The target is a DUF465 domain-containing protein from Microvirga ossetica, or possibly one domain of it.

Target sequence: MSLKQLIPTSILPHEEPSARSLSDDDLKILWIARTLTNIDAQCCEDILNIEQSELEIEQKKYIRDQLMRKYQERRAPYQALLESLGR

Starting minibinder: MSIIDLAKKILKKSEKIFKKVPEASEPDPPESPESYEEYERKQKKFFKKKRKKIKALKKKMEELYDIAIALLQ

Here is the predicted structure of the unmutated complex.
Amino acid sequence: MSLKQLIPTSILPHEEPSARSLSDDDLKILWIARTLTNIDAQCCEDILNIEQSELEIEQKKYIRDQLMRKYQERRAPYQALLESLGR
Amino acid sequence: MSIIDLAKKILKKSEKIFKKVPEASEPDPPESPESYEEYERKQKKFFKKKRKKIKALKKKMEELYDIAIALLQ
Repeated sequence: MSLKQLIPTSILPHEEPSARSLSDDDLKILWIARTLTNIDAQCCEDILNIEQSELEIEQKKYIRDQLMRKYQERRAPYQALLESLGR
Repeated sequence: MSIIDLAKKILKKSEKIFKKVPEASEPDPPESPESYEEYERKQKKFFKKKRKKIKALKKKMEELYDIAIALLQ
């Protein structure tokens, strides 16, 4: 059984406008930053799995390069969203 | 420091680790098969260390996200 929490919707919170309240854009930024960090962690997992394999050194290098391209492409739309939010 | 500022710091550290992955592969492999075992050992150790660091950053980011969700309730 999974204890997955509900993902926040576009519904605005009840919080008062204050110096510490989280805006809708703040929640989007936090979600994007979390997503990018998860992508980076998955990249490191995949790279380590390749480095621990019995592949030849040159094959490992080729696959690392391909994985780097893959993860750069996966990061790109989230980086663009983060920039569009002006932060 | 705000939650957003902390999250941006964590992301910057994560990006720094991610960008260093190609640097670990920048030295050419040894020309001699006798040195391959030591090269591979160093590479495995380097990536294990990076994995440990980025997993710690991921955990901190999850904690910040959980705090933000709790503040909405």

The site is mostly helical, running from target L22, L30 and R34, past D40 and M68, to E51, I57 and K61. The 73-residue binder lies along it as two helices joined by a loop. All structures here are predicted, and every binding outcome is computed from them rather than measured. Each design is compared with its parent, the best sequence up to that point.

## Design 1: A7F + L11K + A68S

In binder helix 1, A7 grazes target L30 and A33, and L11 rests against A33 and L36. Binder A68, in helix 2, brushes target L22 and L30. This substitution set is predicted to underperform the parent by a wide margin. No reliable pose emerges, so the new contacts are unknown. A bulky ring in a tight space or a charge on a nonpolar patch could each be responsible.

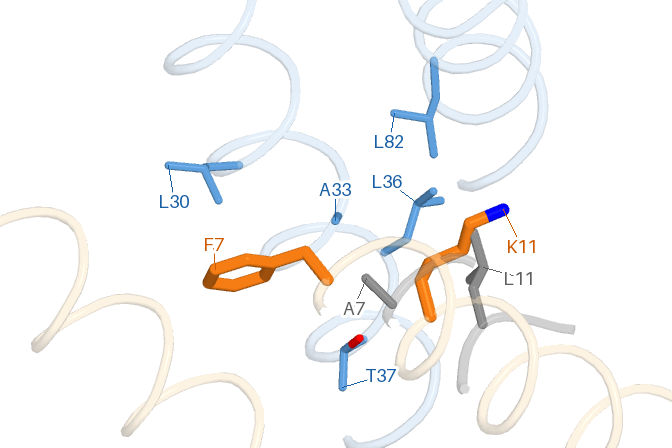
L11K and A7F beside target L30, A33 and L36, with old side chains gray, new ones orange and target residues blue. In every panel, a dashed line is a polar contact in that particular model; the text follows the consensus of the predictions, so the two can differ.

## Design 2: Q43L

Binder Q43, in helix 2, makes only marginal contact with target E51 and R64. Once Q43L is made, the modelled interaction is strengthened, and this design becomes the parent. The leucine settles against target E51, although binder E40 now lies near that like charge. Leucine favors helices and may cover the aliphatic part of the glutamate better than glutamine does.

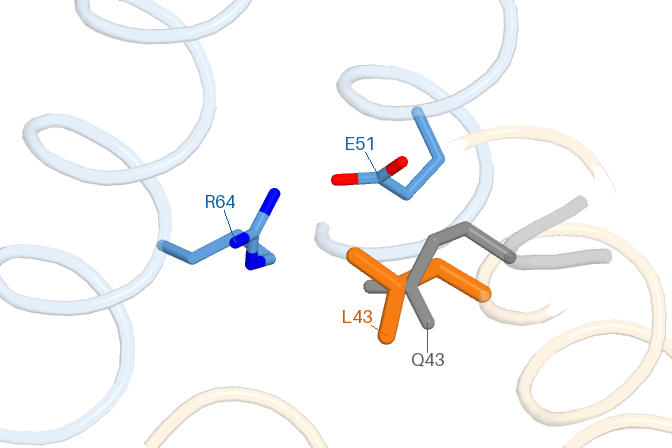
Q43L with target E51 and R64.

## Design 3: F18Y + P22A + I69M

In binder helix 1, F18 sits among target D40, C43, M68, Y71, Q72 and R75, while P22 leans on M68. Binder I69, in helix 2, has no consistent partner. With these mutations, the binder is predicted to bind better, and all three are carried forward.

Y18 retains target D40, C43, M68 and R75 and hydrogen-bonds to the Q72 backbone. A22 only grazes target M68, as M69 does target L27. Binder F47 gains target L48, and binder V21 loses M68. Tyrosine plausibly suits this partly polar pocket, but its contribution cannot be separated from the others.

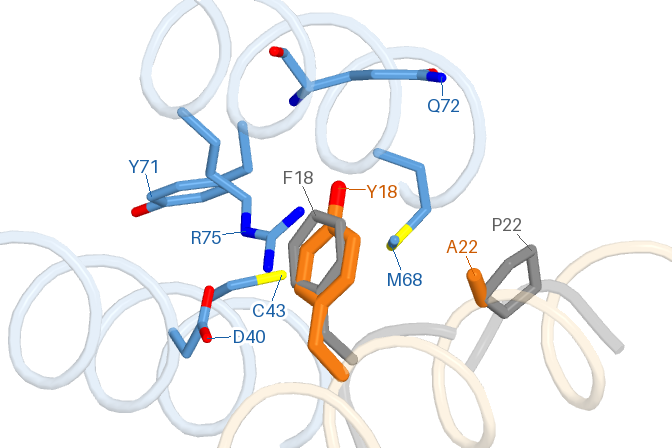
F18Y and P22A with target D40, C43, M68, Y71, Q72 and R75.

## Design 4: K48A

Binder K48, in helix 2, lies against target L48. Variant K48A shows essentially no change in predicted affinity, and the parent is retained. Alanine still reaches the target leucine, suggesting that the long chain and charge of lysine add little here.

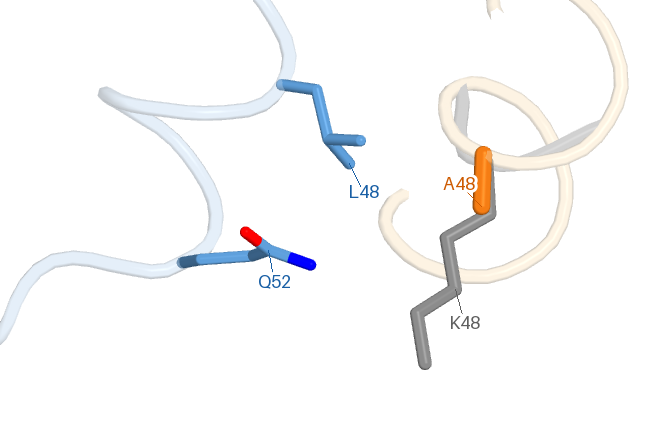
K48A with target L48 and Q52.

## Design 5: I3E + I4V + F47M

Early in binder helix 1, I3 contacts target L30, and I4 contacts L22 and D26. In helix 2, F47 spans target I47, L48, E51 and R64. The set underperforms the parent in the prediction.

The pose shifts. E3 keeps target L30 and V4 keeps D26, but M47 only skims E51 and K60. Binder A7 and L11 gain packing, while hydrogen bonds from Y18 to target Q72 and from the S25 and E26 backbones to target K61 disappear. Losing the broad aromatic face at position 47 is a plausible cause, as is placing a charge beside a leucine.

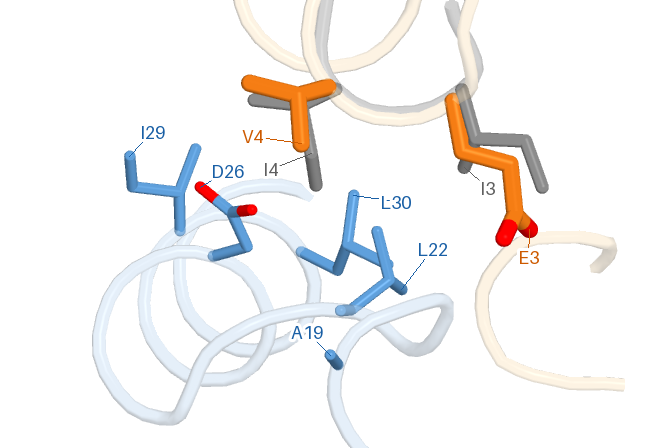
I4V and I3E with target L22, D26, I29 and L30.

## Design 6: A22V

Binder A22, late in helix 1, just reaches target M68. Once A22V is made, the computed interaction is preserved at about the parent's level, and the mutation is not kept. V22 and binder S25 now meet M68, while binder Y18 loses both M68 and its hydrogen bond to target Q72. These changes may cancel, or that bond may contribute little.

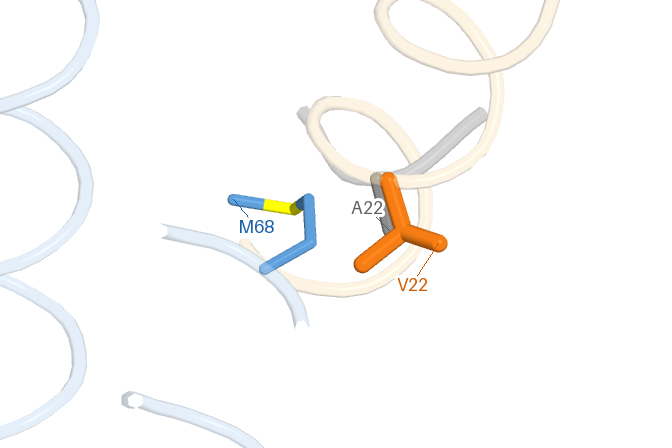
A22V beside target M68.

## Design 7: M69Q

Binder M69, near the end of helix 2, lightly touches target L27. As for M69Q, the binder is expected to bind about as well as before, so the parent stands. Glutamine makes the same faint contact, and binder L72 picks up target L22. The position appears peripheral enough to accept a polar residue.

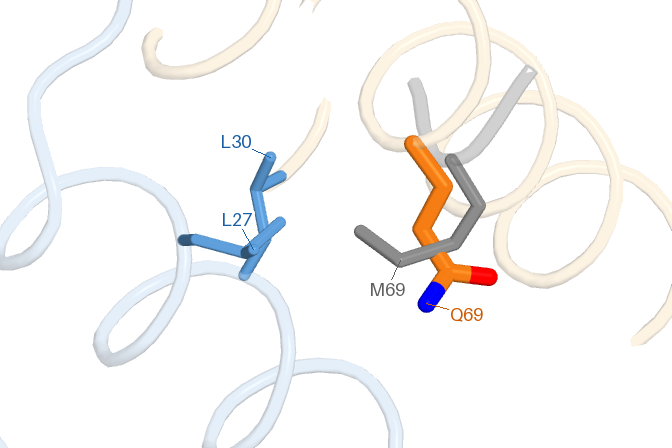
M69Q with target L27 and L30.

## Design 8: Y65A

Binder Y65, in helix 2, covers target L30, W31 and R34. Variant Y65A gives no appreciable change in predicted affinity and is not adopted. Alanine scarcely reaches L30 and R34, and binder K58, M61 and E62 lose contacts with target A41, T37 and N38, respectively. The contacts do not explain why these losses are tolerated.

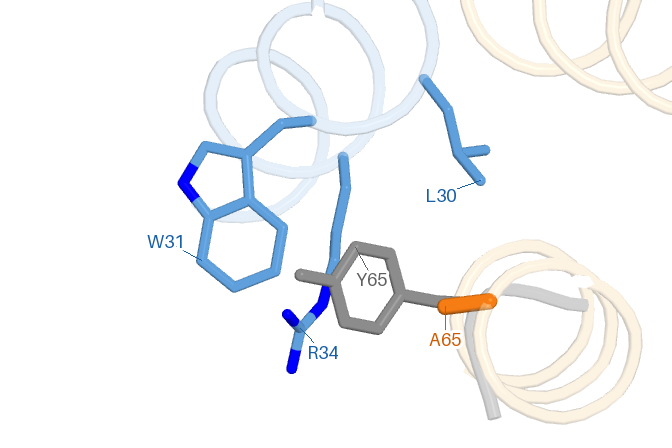
Y65A with target L30, W31 and R34.

## Design 9: Y18W + A22S + F47K

Binder Y18 occupies the pocket between target D40 and R75, A22 borders target M68, and F47 covers the patch around target I47 and L48. This set is predicted to fall far short of the parent.

W18 stays in the pocket and hydrogen-bonds to target D40, S22 meets M68, and binder S14 and E15 gain contacts nearby. K47 keeps target L48 and forms a salt bridge with E51, but leaves I47 and R64. The backbone bonds to target K61 also go, as does the contact of binder P29 with target I57. The new polar pairings apparently cannot offset these losses, though no single mutation can be blamed.

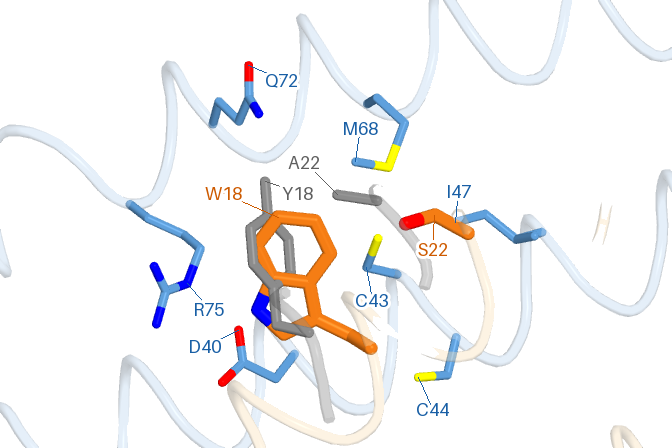
Y18W and A22S with target D40, C43, M68, Q72 and R75.

## Design 10: Y36K + Y65F + L71E

Along binder helix 2, Y36 contacts target I57, Y65 covers target L30, W31 and R34, and L71 has no lasting target contact. Once these mutations are made, the modelled interaction is undermined. K36 keeps I57 and adds a salt bridge to target E58, F65 keeps the tyrosine's partners, and E71 remains off the interface. These contacts offer no clear explanation, although lysine may cover I57 less well than a ring.

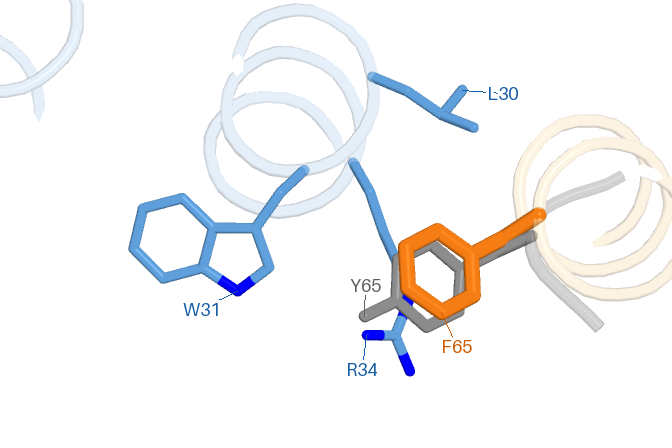
Y65F with target L30, W31 and R34.

## Design 11: I3V + Y18L + L57I

Binder I3 rests on target L30, Y18 fills its pocket and bonds to target Q72, and L57 in helix 2 grazes target T37. With this combination, the binder ends up binding worse in the prediction.

Binder V3 and I57 keep the old contacts. L18 touches target D40, C43, C44 and M68, but no longer R75 or Q72. Binder I4, S14 and E15 gain contacts, whereas E26 and P29 lose target K61, and Y39 loses its hydrogen bond to target R64. Leucine may be too short to span the pocket, although it is not tested alone.

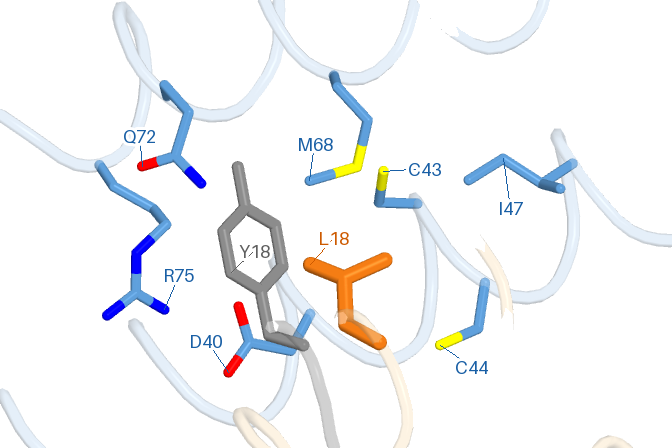
Y18L with target D40, C43, C44, M68, Q72 and R75.

## Design 12: S14V + D28L + Y39K

Binder S14, in helix 1, hydrogen-bonds to target D40, and loop residue D28 brushes target K61. Binder Y39, in helix 2, lies on target I57 and hydrogen-bonds to R64. The variant shows a large loss in predicted affinity.

V14 contacts target T37 and D40 without the hydrogen bond, and neither L28 nor K39 holds a steady contact. Binder E15 gains target R75 and K58 gains T37, but V21 leaves target I47 and the backbone bonds to K61 vanish. Removing the hydroxyls probably contributes, and K39 may be repelled by target R64.

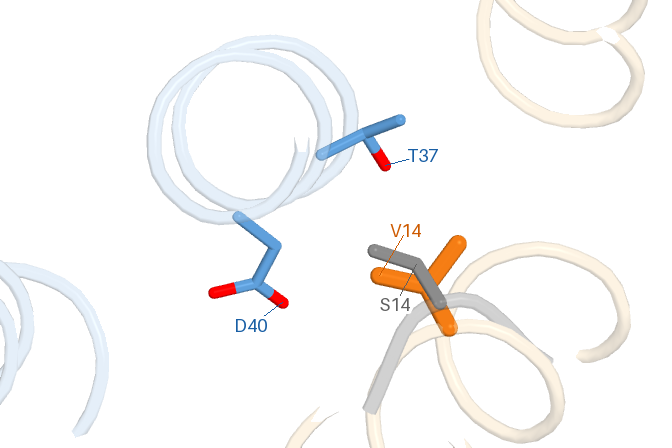
S14V with target T37 and D40.

## Design 13: I4L

Binder I4, in helix 1, sits against target L22 and D26. I4L is predicted to roughly match the parent, which stays in place. Leucine keeps D26 and trades L22 for target I29, apparently an even exchange of nonpolar contact.

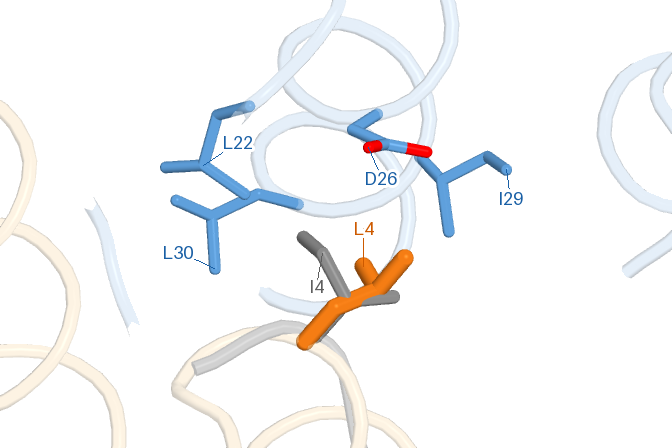
I4L with target L22, D26, I29 and L30.

## Design 14: E15Q

In the parent, E15 of helix 1 only skirts target D40 and R75. Once E15Q is made, the computed interaction is essentially preserved, and the parent is kept. Glutamine sits loosely near target L36, D40, R75 and Q79. The charge seems dispensable, perhaps because the starting design's salt bridge to R75 is already absent in the parent.

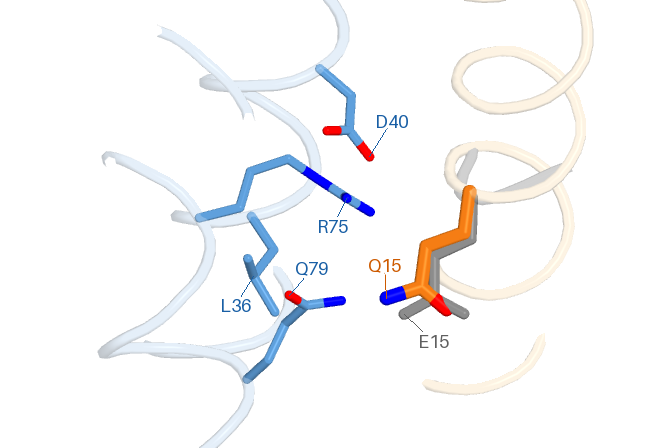
E15Q with target L36, D40, R75 and Q79.

## Design 15: E62P

Binder E62, within helix 2, forms a salt bridge with target R34 and a hydrogen bond to N38. As for E62P, the binder is predicted to bind far worse. Proline makes no stable target contact and the pose moves, separating binder I4 from target L22 and breaking the distant backbone bonds to K61. Proline lacks the amide hydrogen a helix needs, so backbone distortion may matter as much as the lost pairings.

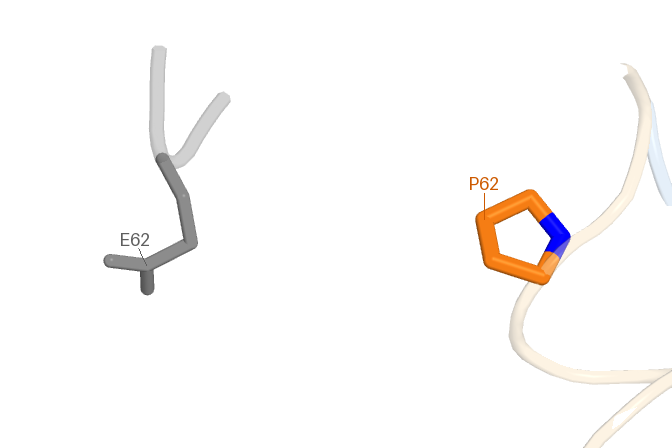
E62P, with the old binder laid onto the new pose and no target residue close enough to draw.

## Design 16: R51K

Binder R51, in helix 2, lies along target C44, E45 and L48 and forms a salt bridge with E45. Variant R51K leaves predicted affinity about unchanged and is not carried forward. Lysine still touches E45 and L48 but loses C44 and the salt bridge, suggesting that this ion pair contributes little.

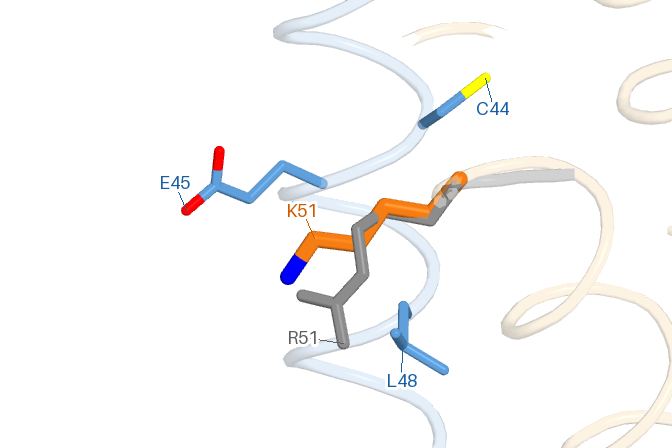
R51K with target C44, E45 and L48.

## Resulting binder and target preferences

The best overall is design 3, which carries Q43L + F18Y + P22A + I69M. Its interface is confidently modelled, and it is predicted to bind better than the starting design.

Final sequence: MSIIDLAKKILKKSEKIYKKVAEASEPDPPESPESYEEYERKLKKFFKKKRKKIKALKKKMEELYDIAMALLQ

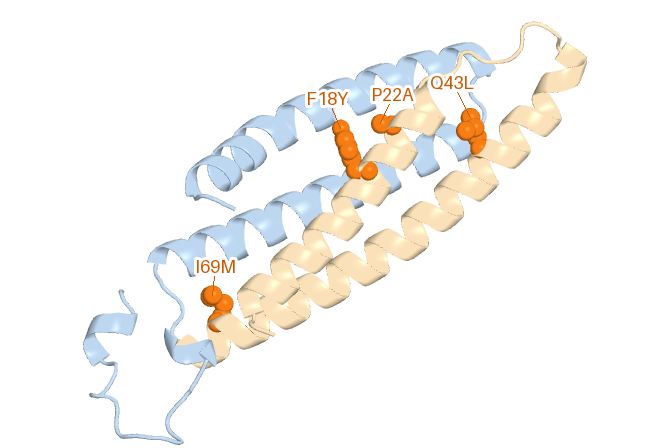
The final complex, with the target pale blue, the binder pale orange and side chains that differ from the start as orange spheres.

The predictions favor an extended interface built on aromatic and aliphatic packing. Leucine at binder position 43, against target E51, is the only gain traced to a single mutation. Evidence from combined mutations points to tyrosine at 18 in the pocket of target D40, C43, M68 and R75, phenylalanine at 47 over target I47 and L48, and tyrosines at 36 and 39 beside target I57. With the same caveat, it favors a small residue at binder position 7, a nonpolar one at 11 and serine at 14 facing target D40. Glutamate at 62 suits target R34 and N38, though it is compared only with proline. Backbone bonds from binder S25 and E26 to target K61 appear worth preserving, since their loss accompanies several predicted declines.

Binder positions 4, 15, 22, 48, 51, 65 and 69 tolerate the single mutations tried. The predictions argue against proline within helix 2 at position 62, and against combinations that replace nonpolar or aromatic interface residues with charged ones, even when a new salt bridge forms.